# Shaping a minibinder for a sugar transporter subunit

A site that mixes greasy side chains, charged groups and exposed backbone poses a chemical problem: a binder must cover the nonpolar surface without burying polar groups that have no partner. Here the site belongs to PTS sugar transporter subunit IIA from Lactobacillus, and the binder is a helical protein of 93 residues. All structures and effects on binding are computed, and none has been tested experimentally.

Target sequence: MAKFTKNDIQLKVEASDCFDAIQKSADLLIASNAITENYVKEIFATYKKFGPYFVIAPGIALAHSRPSKSVRHKAISLITLKSPINFGNKENDPVFIVCVIASTNGNDHIALLKQLGQFLGIRNNIEFLKRAEGQKDVCKIVTLLNKKWEE

Starting binder: EEEEEEEEEEEEELEELMREFRRLLRGGPSEEEIREFLERFIRFLKRILRRSGDDKVRALIMLLRAAIDEEEMIKLIKYAFRVLLKRFRRRRR

Structure prediction before any mutation:
């Protein structure tokens, strides 16, 4: 399970397209030294090969690749977009929540998916993310993301 | 009472899906065959979600859709089975 800090979250981000949105979410993990730019290239390659598979629910993208040497340690970032963006998934577009998930092994990868899915699976959390802005809301999101929920 | 009957039917359907998945794996399935099973399983979960509004079921659907490849699909399907069995056990009297 990853421990979120406020540095992993950015609200109301402006992005020009889906690649820019993914990059801006990933930039938080580059800044924290969790991943290199090569990991972002791996995410883009996976997207180009398989399409927008990581648009997993209405409004939500979980951009990721397989566990990678381009990941220094497991991490998750979350951004919300000021204006929703189409990622090419007709069922779930437009997207306003863009997460990047990075892991070094398969067990951590699954655990990060579980952690984030438990948070995003709660409808009230999604509604809160739609309106969230400012550092008070970032702190609240960090608290919710760090909750143990698995029960 | 009506909800209890629906939960029993859902548990029976889950057990059948589990048996189908085990048979599928024994047969050396292609990635496409596993993905077809995954989509059937997601449709089952969506029915439970529509009836119950259960956030844990919503989270399972998101988790399953995030799978990149065959290995992740299998691991996540097995995980979802465990969570759902635990859920039905907790709801039984």
């Amino acid at each position: 399970m990853a421990k979120f800090t406020k540095n992993d979250i950015q609200l109301k981000v402006e992005a020009s397209d889906c690649f820019d949105a993914i990059q801006k979410s990933a930039d938080l993990l580059i800044a924290s030294n969790a991943i290199t730019e090569n990991y972002v290239k791996e995410i883009f390659a996976t997207y180009k090969k398989f399409g927008p598979y990581f648009v997993i629910a209405p409004g939500i993208a979980l951009a990721h690749s397989r566990p990678s040497k381009s990941v220094r340690h497991k991490a998750i970032s979350l951004i919300t977009l000021k204006s929703p963006i189409n990622f090419g998934n007709k069922e779930n577009d437009p997207v306003f929540i863009v997460c990047v998930i990075a892991s070094t092994n398969g067990n951590d990868h699954i655990a990060l998916l579980k952690q984030l899915g438990q948070f995003l699976g709660i409808r009230n959390n999604i509604e809160f993310l739609k309106r969230a802005e400012g550092q008070k809301d970032v702190c609240k999101i960090v608290t919710l993301l760090n909750k143990k929920w698995e029960e | 009472e009506e909800e209890e009957e629906e939960e029993e039917e859902e548990e029976e359907e889950l057990e059948e899906l589990m048996r189908e998945f085990r048979r599928l794996l024994r047969g050396g399935p292609s990635e496409e065959e596993i993905r077809e099973f995954l989509e059937r399983f997601i449709r089952f979960l969506k029915r439970i979600l529509r009836r119950s509004g259960d956030d844990k079921v919503r989270a399972l659907i998101m988790l399953l859709r995030a799978a990149i490849d065959e290995e992740e699909m299998i691991k996540l399907i097995k995980y979802a089975f465990r969570v759902l069995l635990k859920r039905f056990r907790r709801r039984r009297r």

Each mutant is made from the best design so far and compared with it. Replacements are always in the binder.

## 1. K46T/R58G

Q: K46, in helix 2, forms a salt bridge with target E91. R58, in helix 3, hydrogen-bonds to the backbone of target G121, close to the positive target R123. Could K46T/R58G give the binder a tighter hold?

A: No, the predicted hold is looser. Neither new residue keeps a steady contact, and binder R65 also loses its salt bridge to target E91. These lost links probably explain the decline, though either replacement could be responsible.

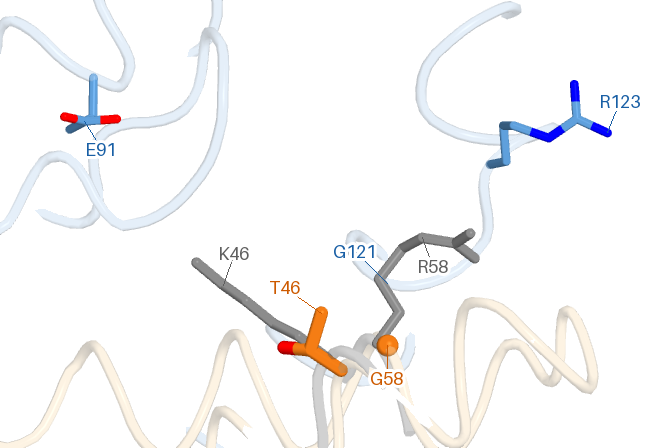
R58G and K46T near target E91, G121 and R123, with old side chains gray, new ones orange and target residues blue. Dashes in these pictures mark polar contacts in a single prediction; the text goes by what most predictions agree on, which may be fewer bonds.

## 2. K46D/I68A

Q: K46 pairs with target E91, while the loop residue I68 rests against target Y53, H64, S65 and R66. Does K46D/I68A reduce the binder's affinity?

A: Yes, computed affinity decreases. D46 has no lasting contact, A68 only grazes target H109, and binder R65 loses its bridge to target E91. Alanine is probably too short to cover the surface that isoleucine does, though the charge reversal may contribute.

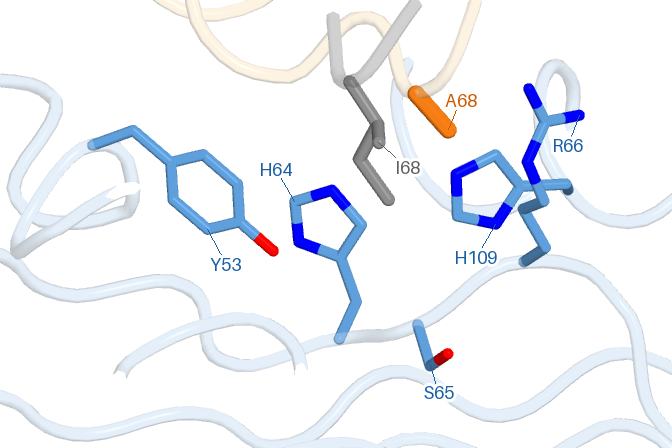
I68A with target Y53, H64, S65, R66 and H109.

## 3. K46E

Q: K46E alone reverses the charge facing target E91. Does this mutant retain less affinity than the best design so far?

A: No, it is predicted to retain about the same, and K46 stays. E46 makes no steady contact, so the salt bridge appears dispensable. That points toward R58G and I68A as the costlier parts of the earlier pairs, without proving it.

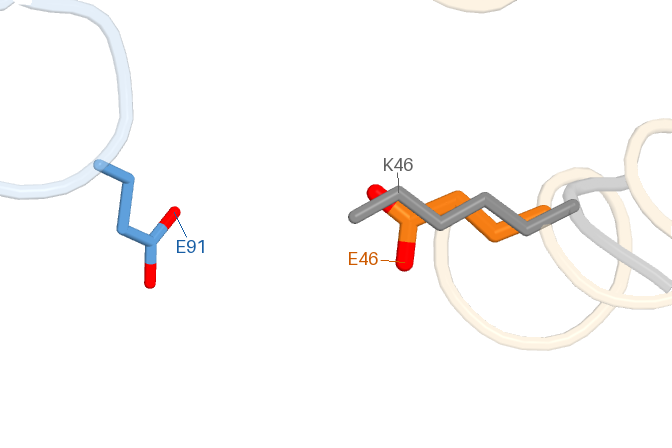
K46E beside target E91.

## 4. A59G/M62I

Q: In helix 3, A59 brushes target G117, Q118 and G121, and M62 lies against target I56, A57, I60, L120 and G121. Is A59G/M62I harmful or helpful to the complex?

A: Helpful, in the model, and both replacements are carried forward. I62 contacts target I56, A57 and L120, while G59 skims target G117 and G121. The contacts show no obvious gain. A stiffer, branched side chain beside a smaller neighbor may fit more snugly, but the two effects cannot be separated.

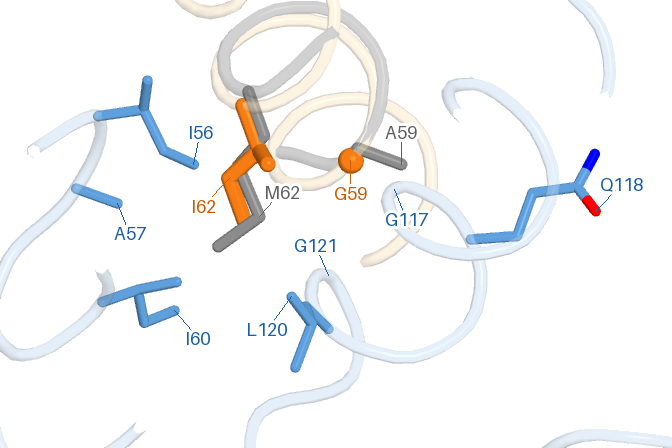
M62I and A59G with target residues including I56, A57, G117, L120 and G121.

## 5. K56E/L63F

Q: Also in helix 3, K56 has no steady partner, and L63 meets target L113 and K114. Would K56E/L63F be expected to raise or lower binding?

A: Neither; predicted binding is about unchanged, and the pair is not kept. F63 additionally reaches target I110, while E56 stays free. Touching more nonpolar surface does not necessarily improve a design.

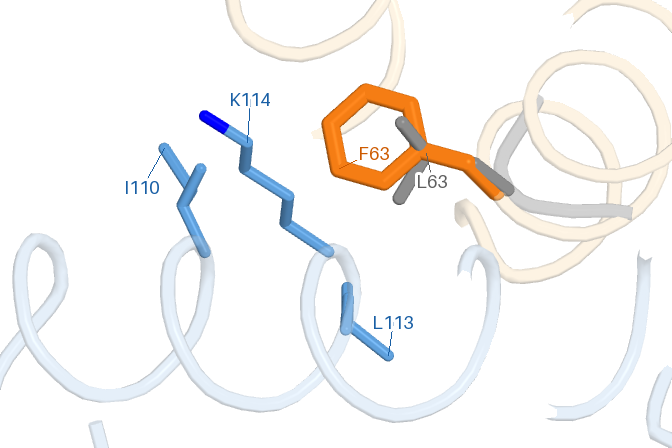
L63F with target I110, L113 and K114.

## 6. D55V/A66D

Q: At opposite ends of helix 3, D55 touches target G121 and I122, and A66 sits against target L113 with its backbone hydrogen-bonded to target H64. What does D55V/A66D do to the strength of the complex?

A: It is predicted to weaken it greatly. No reliable bound arrangement emerges, so there are no new contacts to interpret. Forcing a charged aspartate against a leucine is a plausible cause, but losing D55 may also matter.

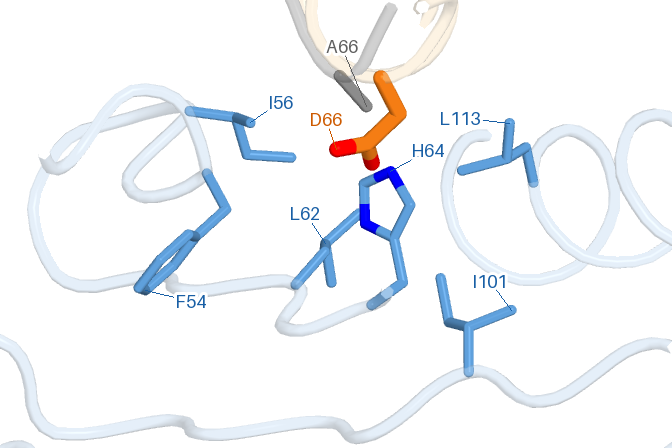
A66D with target F54, I56, L62, H64, I101 and L113.

## 7. E71D

Q: E71, in helix 4, makes no sustained contact with the target. Could E71D give the binder a tighter hold?

A: No, the modeled hold stays similar, and E71 remains. D71 also finds no partner, so shortening this side chain while keeping its charge probably changes little at the interface.

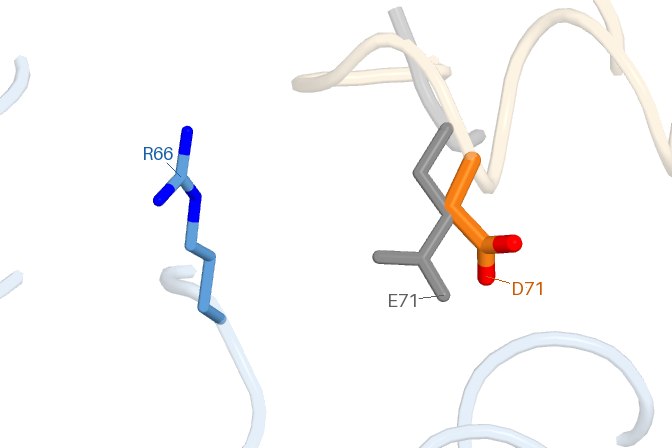
E71D with target R66.

## 8. E72T/Y79K

Q: In helix 4, E72 hydrogen-bonds to target H109, and Y79 leans on target K114. Does E72T/Y79K reduce affinity?

A: Yes, predicted affinity falls. T72 only brushes target H109, I110 and L113, K79 sets a positive charge against target K114, and binder D69 loses its salt bridge to target R66. Repulsion and lost polar contacts could both contribute.

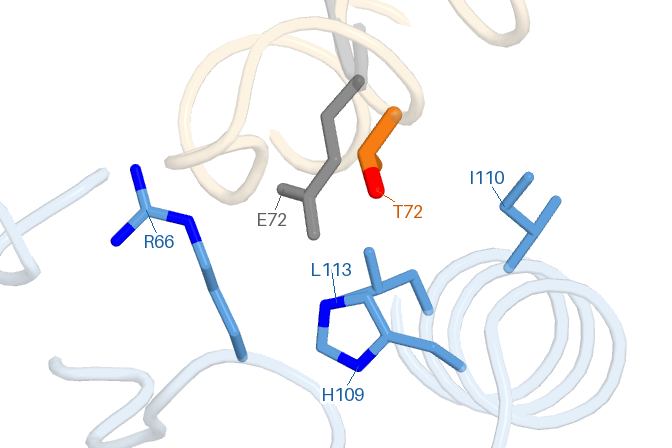
E72T with target R66, H109, I110 and L113.

## 9. E70T/Y79F

Q: E70, in helix 4, has no steady contact, while Y79 touches target K114. Does the E70T/Y79F mutant retain less affinity than the best design so far?

A: No, it is predicted to have more, and both replacements are kept. F79 contacts target W149 as well as K114. Binder L60 also reaches that tryptophan, and binder K56 hydrogen-bonds to the backbone of target E150. Removing the hydroxyl may encourage a nonpolar cluster, although T70, still without a partner, could help indirectly.

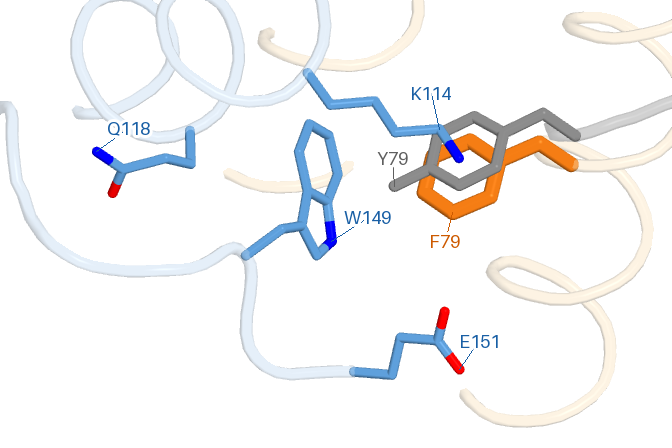
Y79F with target K114, Q118, W149 and E151.

## 10. I62L/R65L

Q: I62 fits against target I56, A57 and L120, and its helix 3 neighbor R65 also touches target I56. Is I62L/R65L harmful or helpful?

A: Harmful, by prediction. Both leucines touch target I56, but binder L62 misses target A57, and binder K46 loses its salt bridge. Leucine's branching may suit the patch less well, or the loss of arginine's charge near target E91 may be the cost.

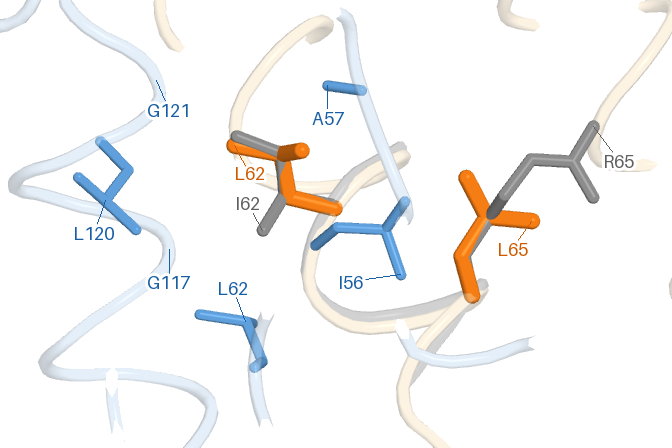
I62L and R65L with target I56, A57, L62, G117, L120 and G121.

## 11. A66L/F79D

Q: A66 meets target H64 and L113, and F79 lies against target K114 and W149. Would A66L/F79D be expected to raise or lower binding?

A: It is expected to lower it sharply. L66 adds contacts with target I56 and L62, and D79 forms a salt bridge with target K114 but leaves W149. Binder K56 and K86 lose their links to target E150 and E151, respectively. Crowding at position 66, loss of the aromatic ring, or both probably outweigh the gains.

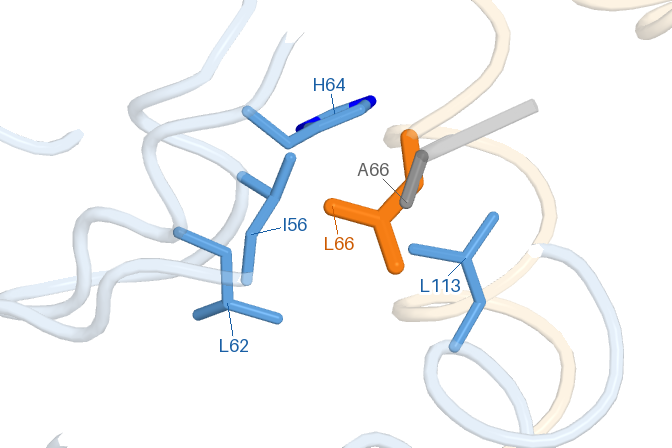
A66L with target I56, L62, H64 and L113.

## 12. A66V

Q: A66V alone enlarges the methyl group that faces target L113, beside the backbone bond to target H64. What does it do to the strength of the complex?

A: The modeled complex is far weaker. V66 touches target L62 and L113, but the backbone bond disappears, as do the salt bridges of binder K46 and K86. This position seems to need a small residue so that the helix can sit close, which also fits the aspartate and leucine mutants.

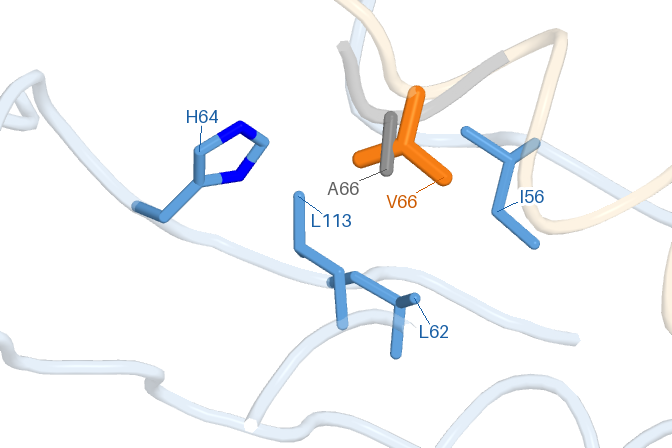
A66V with target I56, L62, H64 and L113.

## 13. R58K/R90K

Q: R58 hydrogen-bonds to the backbone of target G121, and R90, in helix 4, to that of target E151. Could R58K/R90K tighten the hold?

A: No, the computed hold is much looser. K58 still touches target G121 and K90 grazes target E151, but both hydrogen bonds vanish, along with one from binder D55 to the backbone of target R123. Since charge is preserved, arginine's reach and bonding geometry probably matter at one or both positions.

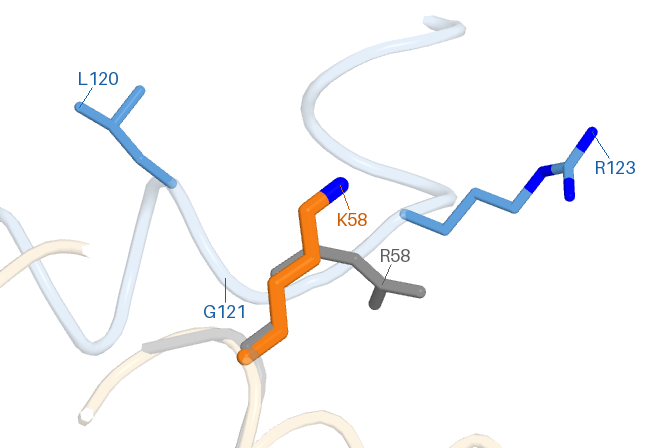
R58K with target L120, G121 and R123.

## 14. D55N/E72Y

Q: D55 touches target G121 and I122 and bonds to the backbone of target R123. E72 now rests on target H109 and I110. Does D55N/E72Y reduce affinity?

A: No, predicted affinity is steady, and the pair is set aside. N55 preserves the aspartate's contacts, suggesting that its charge is not essential. Y72 adds target P67 and G106, a gain perhaps offset by lost packing at binder A66 and I68.

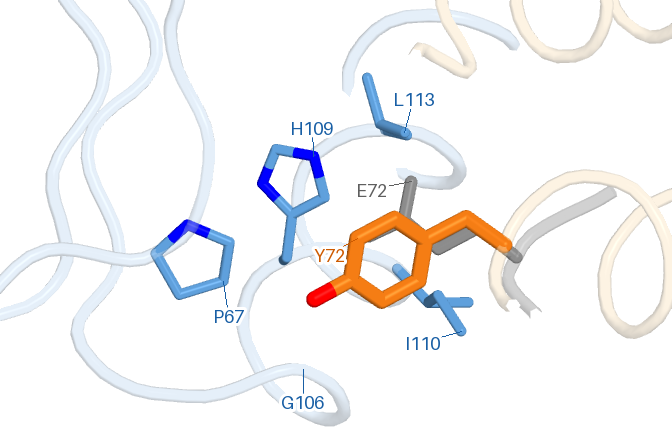
E72Y with target P67, G106, H109, I110 and L113.

## 15. E72N

Q: E72N puts a shorter, neutral amide in place of the glutamate lying on target H109 and I110. Does this mutant retain less affinity than the best design so far?

A: No, its computed affinity is higher, and E72N is carried forward. N72 hydrogen-bonds to the backbone of target G106 and still touches I110. Binder A66 switches its backbone bond from target H64 to H109, and binder I68 gains one to target R66. Asparagine seems to offer a polar fit that neither threonine nor tyrosine achieves.

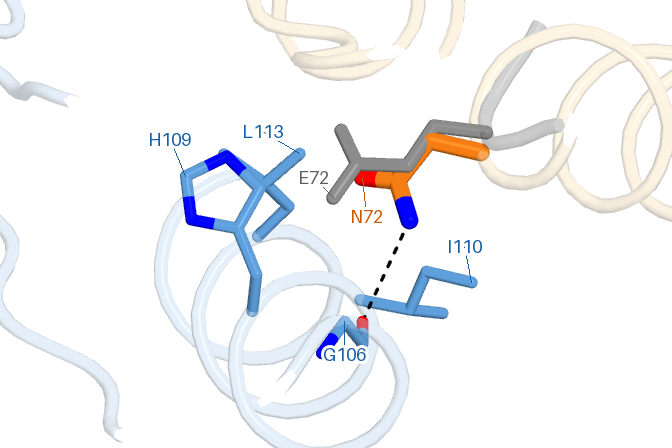
E72N with target G106, H109, I110 and L113.

## 16. D69Y/K86R

Q: The loop residue D69 now only skims target R66, while K86, in helix 4, forms a salt bridge with target E151. Is D69Y/K86R harmful or helpful?

A: The prediction is harmful. Y69 reaches target F50 and Y53, and R86 keeps the bridge. However, binder A66 trades its bond to target H109 for H64 and loses target L113, and binder L63 leaves target W149. The new ring may shift the binder off its seat, though K86R cannot be excluded.

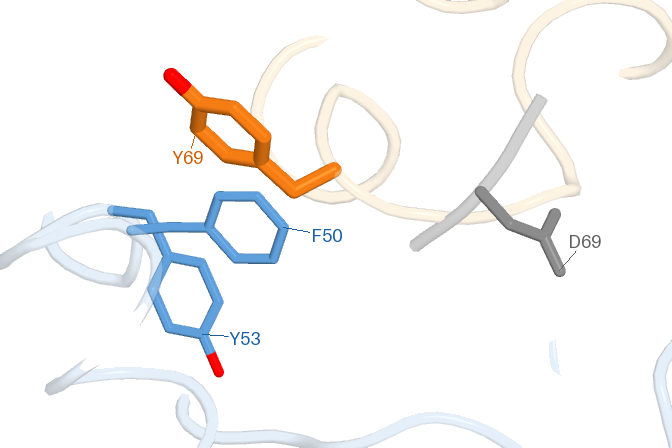
D69Y with target F50 and Y53, the old binder laid onto the new pose.

## 17. D55L/L76A

Q: D55 contacts target G121, I122 and the backbone of R123, and L76, in helix 4, covers target I110. Would D55L/L76A be expected to raise or lower binding?

A: Predicted binding drops steeply, and the model settles on no trustworthy placement. Leucine has no side-chain group for hydrogen bonding and alanine offers less nonpolar surface, so two separate supports may fail together.

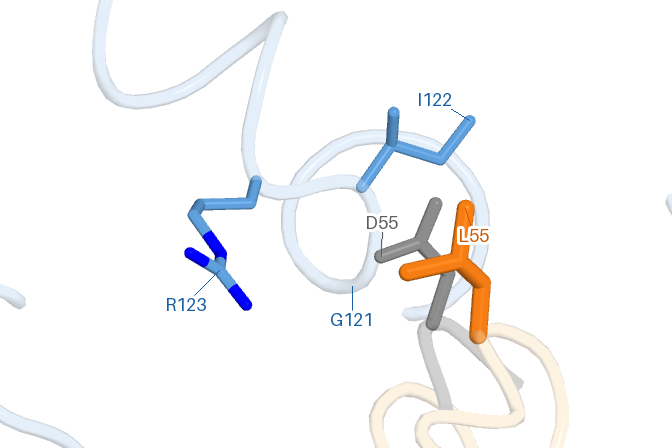
D55L with target G121, I122 and R123.

## The resulting design

The best design overall is mutant 15, which carries A59G/M62I/E70T/E72N/Y79F. It is predicted to bind far better than the starting design, with a confidently modeled interface.

Final binder: EEEEEEEEEEEEELEELMREFRRLLRGGPSEEEIREFLERFIRFLKRILRRSGDDKVRGLIILLRAAIDTENMIKLIKFAFRVLLKRFRRRRR

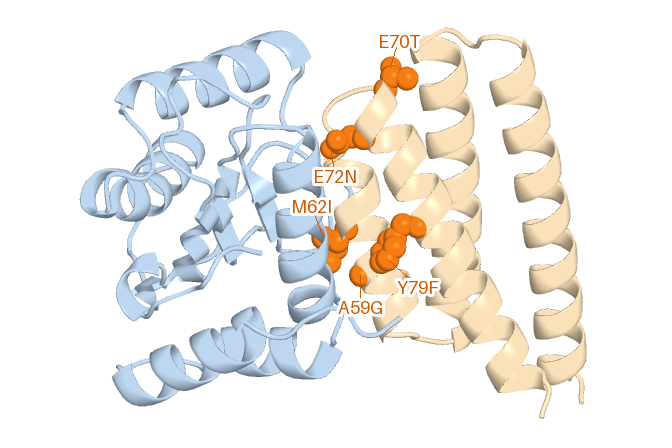
The final complex, with the target pale blue, the binder pale orange and side chains that differ from the start as orange spheres.

## What this target wants from a binder

The predictions favor a nonpolar face on binder helices 3 and 4: isoleucine at 62 against target I56, A57 and L120, leucine or phenylalanine at 63 against target L113, and phenylalanine at 79 against target K114 and W149. The gains with I62 and F79 come alongside G59 and T70, respectively, so the credit is shared. The clearest preferences, each isolated by a single replacement, are a small alanine at 66 and an asparagine at 72 that reaches the backbone of target G106.

Less directly, the predictions favor keeping the binder's other bonds to the target backbone, through aspartate or asparagine at 55 and arginine at 58 and perhaps 90, as well as the bulk of I68 and L76. Binder positions 46 and 71 appear more forgiving.

The models argue against enlarging position 66, and paired replacements caution against a charge at 79, a nonpolar residue at 55 or lysine in place of the backbone-binding arginines. Extra contacts are not expected to help when they disturb the close fit of helix 3.